# Reading an antibody interface with a ubiquitin-like domain-containing protein

Our target is a ubiquitin-like domain-containing protein, or possibly one domain of it: MTTEIEEKKPHPGGPLITVTVFAPRSPEPKTFQFRRNDTVGEAARQVADAFGYQAGNPSLATDDQVVLDRDKTLAGAQVRDGDQLHLVDVGGGV

Our starting binder is an antibody Fv, numbered sequentially along each chain: VH: QVQLVQSGAEVKKPGASVKVSCKAFGYTFTSHYIHWVRQAPGQGLEWVGWIDPGSGETNYAQKFQGRVTMTRDTSISTAYMELSRLRSDDTAVYYCAREDYNNPSLDIWGQGTMVTVSS VL: DIQMTQSPSSVSASVGDRVTIACRASESVKDLVNWYQQRPGKAPQLLIYAANILQSGVPSRFSGSGSGTDFTLTINSLQPEDFATYYCQQDWSGLYTFGGGTKLEIK

Structure prediction before any mutation:
Amino acid sequence: MTTEIEEKKPHPGGPLITVTVFAPRSPEPKTFQFRRNDTVGEAARQVADAFGYQAGNPSLATDDQVVLDRDKTLAGAQVRDGDQLHLVDVGGGV
Amino acid sequence: QVQLVQSGAEVKKPGASVKVSCKAFGYTFTSHYIHWVRQAPGQGLEWVGWIDPGSGETNYAQKFQGRVTMTRDTSISTAYMELSRLRSDDTAVYYCAREDYNNPSLDIWGQGTMVTVSS
Amino acid sequence: DIQMTQSPSSVSASVGDRVTIACRASESVKDLVNWYQQRPGKAPQLLIYAANILQSGVPSRFSGSGSGTDFTLTINSLQPEDFATYYCQQDWSGLYTFGGGTKLEIK
């Protein structure tokens, strides 16, 4: 059973959405609950922490490998309840 | 068809209370916040608060704290807003509106309930 | 509370014109700004959410832009049904704050 981390949101804006996130080198995805007004970057950091990744600048990508803008809210990035996403690192590595 | 249907117009005296109902049709009532927004004659929109019909949790604009109570009855898919200690400047159309499940926006609005407070 | 300031408070325009309405938040609201249209005697209707996403069924002549504190609604090629009052609204703070409205009138 996959356990999702539930966190207090500083700006509650309606019901929670549930997403499934796949991470590199992890065989099992995890489910997460966010509010739509969370930013992609904030959500990705929580996902990275839950998978134990020390990503420098994590983000989320769609199944089509479109990397979402970290500064958009989940609503602005059109993340929907039930979506499948992929943890990615968009850090500024040399 | 998704819609919100509100109770009829009310005329009240100062100091009284009013309770407006908002019945939801065509969707899962507990999955969407219900907001209350009022509009005084000739004026703009003013947010009063929201209720989560699933948990009963509420959040009110500071201006209405202590005078407004939002409740719901999930068995009949109905939200309520009660405003007490009415004043003449509470005269307004009171709307209920549904927050979209996936987006932080008010996508379905009730028809409005006119509340007139006069002595 | 976050204040939302709309400008202009009214605008007079002709059918076929392009109109731009501005909304400024007193602090950053990210992209959580919505736009509503209210025709006289009617309830508001959602036009744009998350700053720039059109609600289903809204004509493509409407568009939104902005992030942070500065937002605009643009109506291209005005139609007779577009003469109404327009409101911006934020929900970043968990408190839904509306702008004062912009009345769009026939010139």

Every structure here comes from a model, and every effect on binding is predicted from those structures rather than measured.

## 1. Position L:32

We begin with L to Y at position L:32, where L: marks the binder's light chain, H: marks its heavy chain, and target residues have no prefix. Computed binding goes down sharply against the template, our best design so far.

The leucine, in CDR-L1, rests against target N37 and T73. With tyrosine, the binder cannot be placed reliably, so we can only infer that the larger ring is hard to fit. We keep leucine.

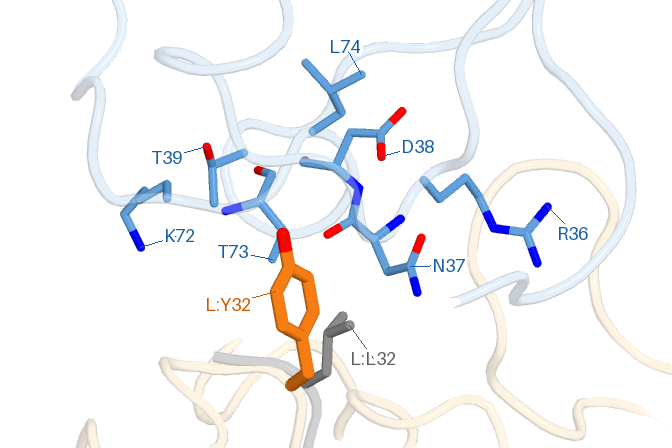
L to Y at position L:32, laid onto the template's pose, with the old side chain gray, the new one orange, and target residues including N37, K72 and T73 blue. Only one of the repeated predictions is pictured each time, with dashes for its possible hydrogen bonds; the text goes by what most predictions agree on, which may be fewer bonds.

## 2. Position L:53

Next comes I to V at position L:53, in CDR-L2. Predicted affinity decreases.

Isoleucine lies against target Q78. Valine keeps the branched shape but is one carbon smaller, so it may not reach as well. This candidate's binding geometry is uncertain, which leaves that a guess, and the template stands.

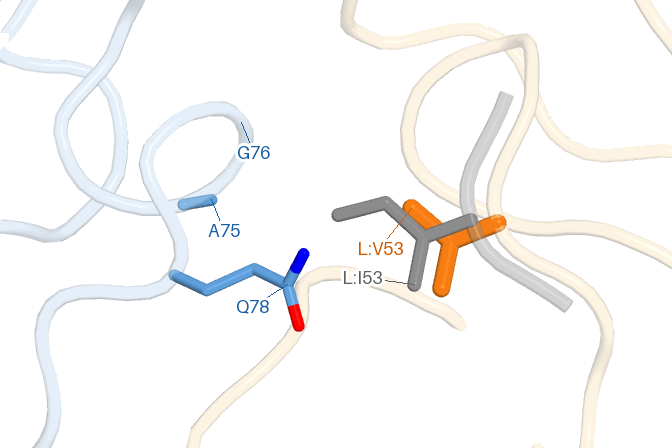
I to V at position L:53, beside target A75, G76 and Q78.

## 3. Position L:31

Now take D to N at position L:31, in CDR-L1. The mutation is computed to be strongly unfavorable.

The aspartate forms a salt bridge with target K72, and both touches and hydrogen-bonds to T73. Asparagine is almost the same size but neutral. We have no dependable structure for it, but the comparison suggests that the carboxylate itself matters. Aspartate stays.

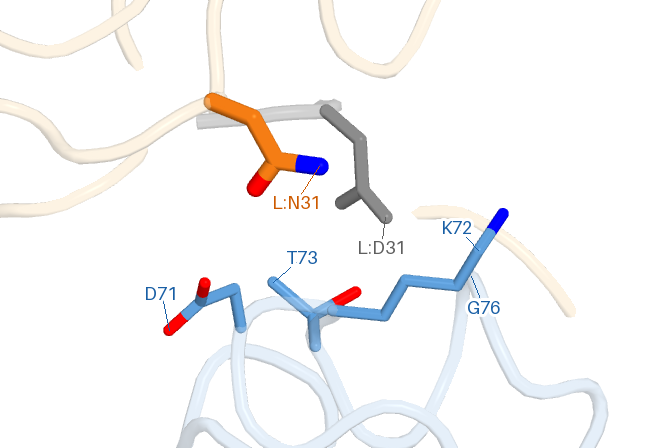
D to N at position L:31, with target K72 and T73.

## 4. Position H:102

Let's cross to CDR-H3 for N to F at position H:102. Predicted affinity decreases steeply.

In the template, this asparagine leans on target R80 and hydrogen-bonds to the backbone of D81, while its own backbone bonds to R36. A phenyl ring cannot supply that side-chain hydrogen bond. This may be the cost, although the new contacts are unresolved, and we set the candidate aside.

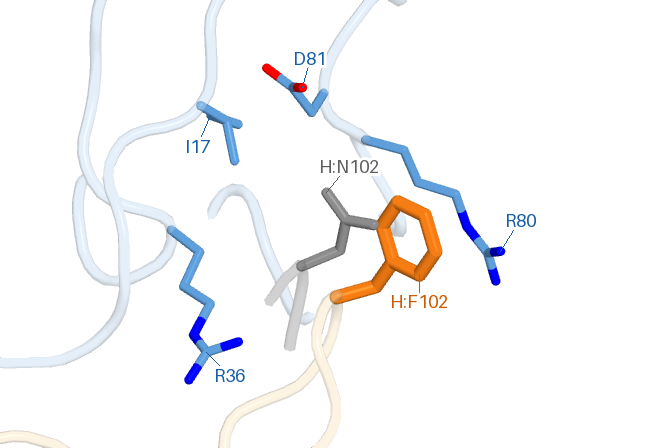
N to F at position H:102, among target I17, R36, R80 and D81.

## 5. Position L:32

What about L to F at position L:32? Computed binding goes down a long way.

Leucine's contact with target N37 and T73 again gives way to an arrangement we cannot trust. Since phenylalanine lacks tyrosine's hydroxyl, the likely trouble in both candidates is the aromatic ring they share. Leucine remains.

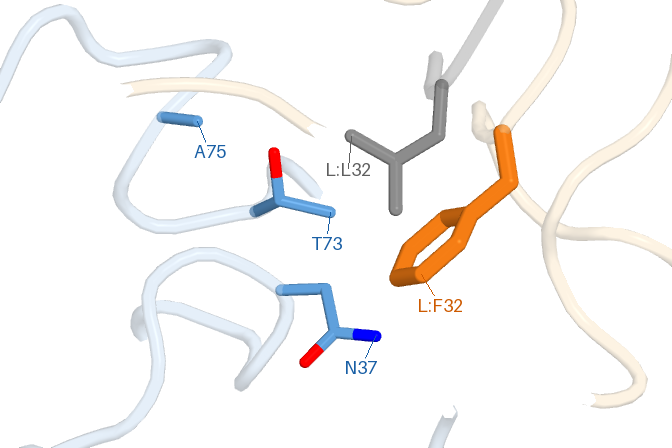
L to F at position L:32, near target N37, T73 and A75.

## 6. Position L:50

Here we have A to H at position L:50, in CDR-L2, and it is computed to be highly unfavorable.

Alanine only grazes target A75 and G76. You might read that as room to grow, but a light contact need not mean an empty pocket. Histidine yields no convincing complex, perhaps because it crowds this helical stretch of the target. We retain alanine.

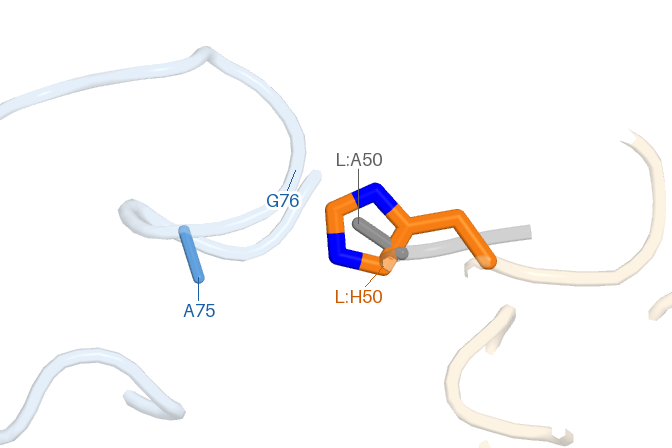
A to H at position L:50, facing target A75 and G76.

## 7. Position H:103

This candidate carries N to W at position H:103, in CDR-H3. Computed binding goes down.

The asparagine hydrogen-bonds to target R80 and, through its backbone, to R36. Tryptophan is much bulkier and could disturb that polar arrangement, though where it would sit is unclear. The template is unchanged.

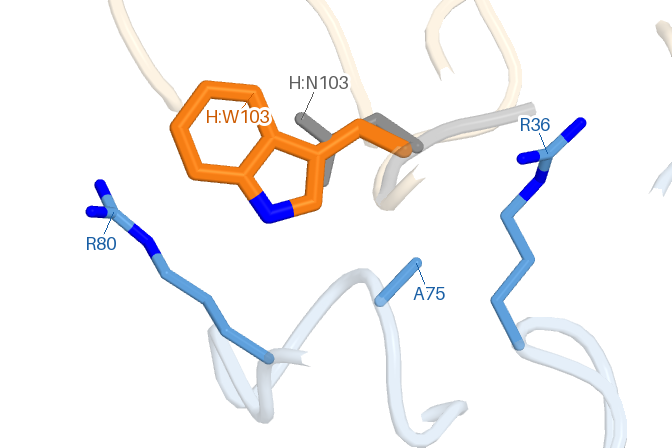
N to W at position H:103, with target R36, A75 and R80.

## 8. Position L:31

With D to Y at position L:31, predicted affinity decreases greatly.

Tyrosine gives up the charge that pairs with target K72 and adds bulk beside T73. Its own contacts cannot be read with confidence. Still, a small neutral replacement and a large one both fare badly, which points to the lost carboxylate. We hold on to aspartate.

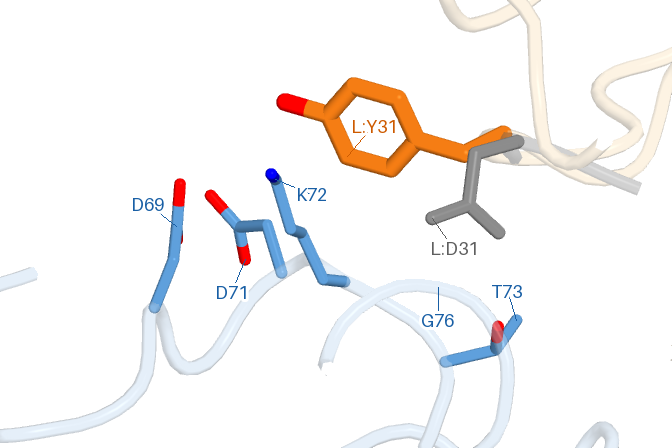
D to Y at position L:31, near target D69, D71, K72 and T73.

## 9. Position L:53

Consider I to S at position L:53. This mutation is computed to be unfavorable.

Serine is small and polar, offering little of the hydrocarbon surface that isoleucine sets against target Q78. As with valine, the binder's placement is doubtful, but both results fit a need for enough side chain to reach the target. Isoleucine stays.

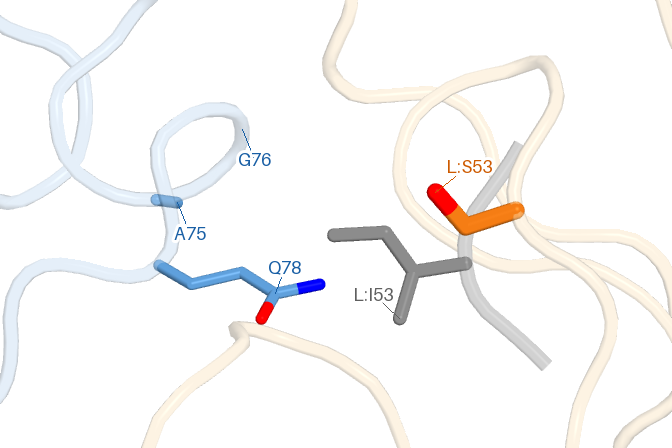
I to S at position L:53, alongside target A75, G76 and Q78.

## 10. Position H:101

Back in CDR-H3, we have Y to R at position H:101. Predicted affinity increases.

Tyrosine sits against target P15 and D81 and hydrogen-bonds to D81. Arginine gives up that packing here, but forms a salt bridge with D81, and the backbone bond to target R36 survives. A positive side chain plausibly suits this acidic partner better than a neutral hydroxyl does. This candidate becomes the template.

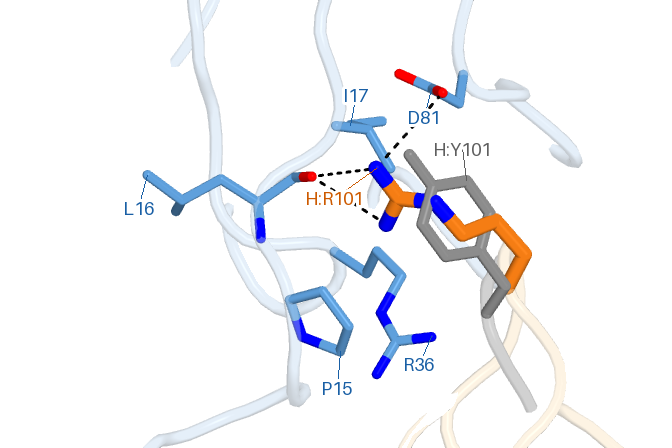
Y to R at position H:101, with target P15, R36 and D81.

## 11. Position L:94

We turn to CDR-L3 and G to D at position L:94. Computed binding goes up.

Glycine, with no side chain, merely brushes target P12 and G13. Aspartate settles against P12. No salt bridge appears, so the gain may come from closer contact with this target loop rather than from charge pairing. We carry L:D94 forward alongside H:R101.

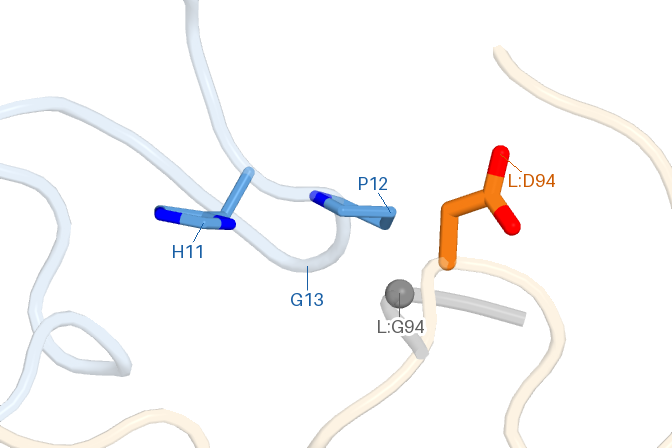
G to D at position L:94, beside target H11, P12 and G13.

## 12. Position H:101

On this template, we look at R to Y at position H:101. Predicted affinity decreases.

Tyrosine keeps the backbone bond to target R36 and nestles against D81, but the salt bridge becomes an ordinary hydrogen bond. So arginine ranks higher with or without L:D94, which supports our reading that charge matters here. We keep arginine.

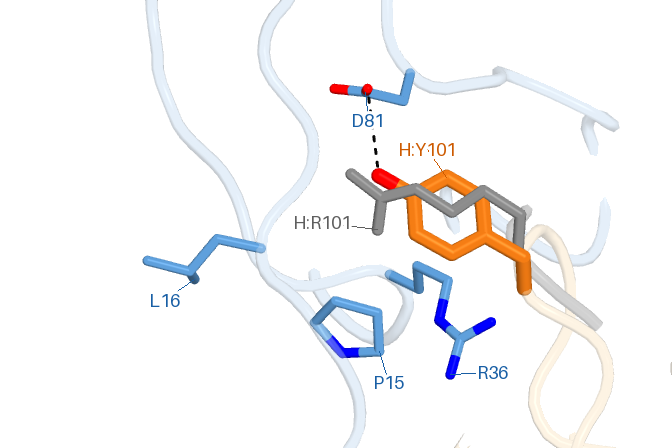
R to Y at position H:101, among target P15, L16, R36 and D81.

## 13. Position H:103

Now N to W at position H:103 returns, this time with H:R101 and L:D94 present. It is computed to be strongly unfavorable.

Notice that in this template the asparagine only skims target R36 and A75, so its contacts do not explain so large a drop. Tryptophan again gives no reliable complex. Bulk or altered loop shape could account for both results, and asparagine remains.

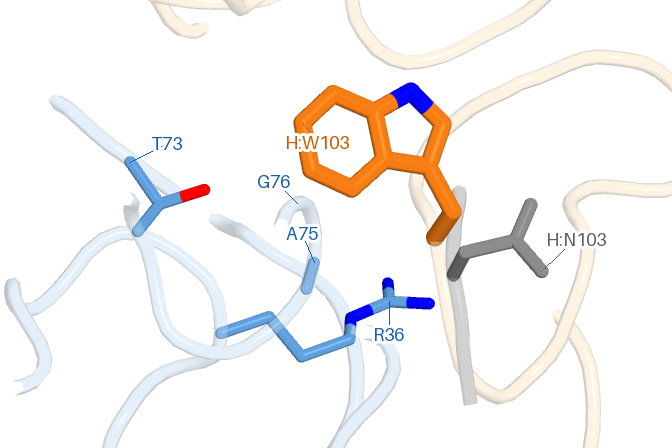
N to W at position H:103, near target R36, T73, A75 and G76.

## 14. Position L:50

Our next mutation is A to W at position L:50. Computed binding goes down substantially.

Alanine's faint contact with target A75 and G76 is replaced by nothing we can model confidently. Histidine and tryptophan differ in polarity but both bring a ring, so limited space is the simplest inference. We stay with alanine.

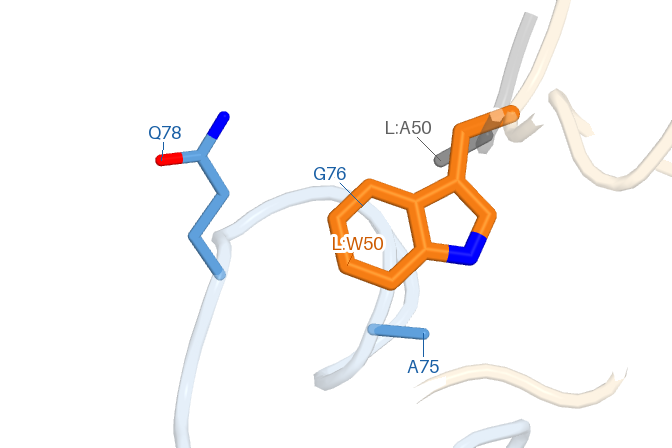
A to W at position L:50, opposite target A75, G76 and Q78.

## 15. Position H:104

Take P to G at position H:104, in CDR-H3. Predicted affinity increases by a large margin.

Proline presses against target R36, whereas glycine hardly reaches it, so we have to look farther away for an explanation. The backbone of L:D91 gains a hydrogen bond to R36, while that of H:D100 loses one. H:Y33 picks up contact with target G13, and L:W92 with target K9.

Proline restricts a backbone and glycine frees it, so the loop may relax and let both chains seat better. This candidate is our new template.

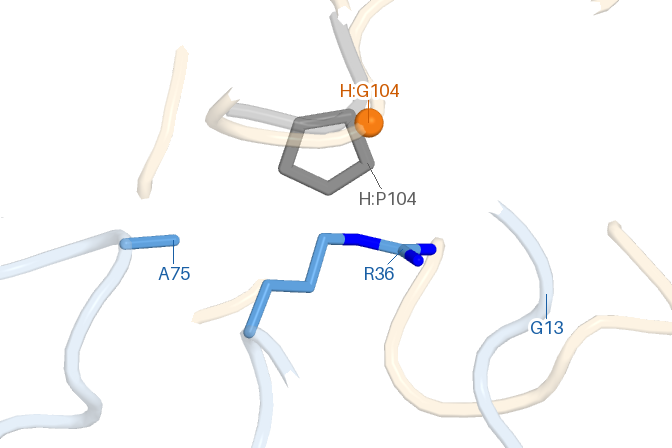
P to G at position H:104, with target G13, R36 and A75.

## 16. Position H:102

Now we have N to L at position H:102. The change is computed to be very unfavorable.

Leucine still meets target R80, but the hydrogen bond to the backbone of D81 disappears. Elsewhere, H:R101 loses contact with target P15, and L:W92 with K9 and P10. Together with the phenylalanine result, this suggests that asparagine's polar amide helps position the wider interface. We keep it.

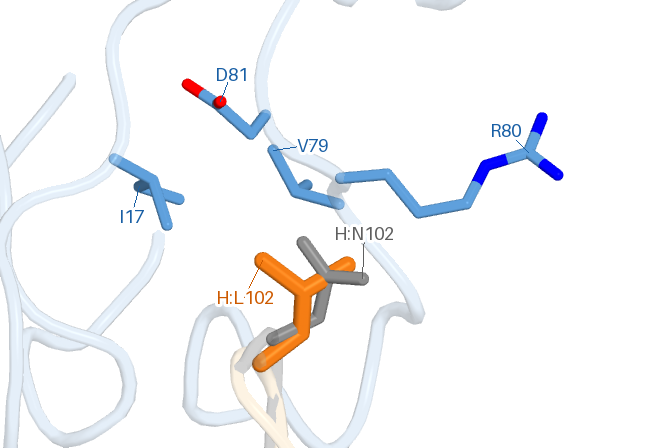
N to L at position H:102, beside target I17, V79, R80 and D81.

## What this target wants

The best design combines Y to R at position H:101, G to D at position L:94 and P to G at position H:104. Its modelled interface is confident, and its predicted affinity ranks far above that of the start.

Here is its sequence: VH: QVQLVQSGAEVKKPGASVKVSCKAFGYTFTSHYIHWVRQAPGQGLEWVGWIDPGSGETNYAQKFQGRVTMTRDTSISTAYMELSRLRSDDTAVYYCAREDRNNGSLDIWGQGTMVTVSS VL: DIQMTQSPSSVSASVGDRVTIACRASESVKDLVNWYQQRPGKAPQLLIYAANILQSGVPSRFSGSGSGTDFTLTINSLQPEDFATYYCQQDWSDLYTFGGGTKLEIK

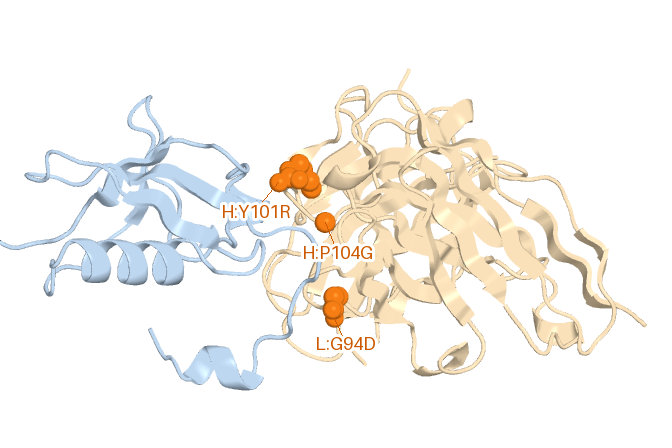
The whole final complex, with the target pale blue, the binder pale orange, and side chains that differ from the start as orange spheres.

So what do the predictions favor? First, matched charges and polar groups. Target R36 forms a salt bridge with H:E99 and hydrogen-bonds to L:Y96 and the backbones of H:N103 and L:D91. Target D81 is best served by arginine at H:101 for its charge and asparagine at H:102 for its backbone. Aspartate is also preferred at L:31, although in the final model it hydrogen-bonds to T73 without the earlier K72 salt bridge.

Second, they favor close packing: leucine at L:32 against target N37 and T73, and isoleucine at L:53 against G76 and Q78. Along the target loop from K9 to P15, aspartate at L:94 meets H11 and P12, with a backbone-to-backbone bond to H11. H:Y33 and L:W92 cover more of that loop, though no candidate tests them.

Third, they favor small residues where fit appears to matter, with flexible glycine at H:104 and alanine at L:50. The changes to avoid, on these predictions, are aromatic rings at L:32, L:50 or H:103, smaller side chains at L:53, nonpolar ones at H:102, and loss of charge at L:31 or H:101.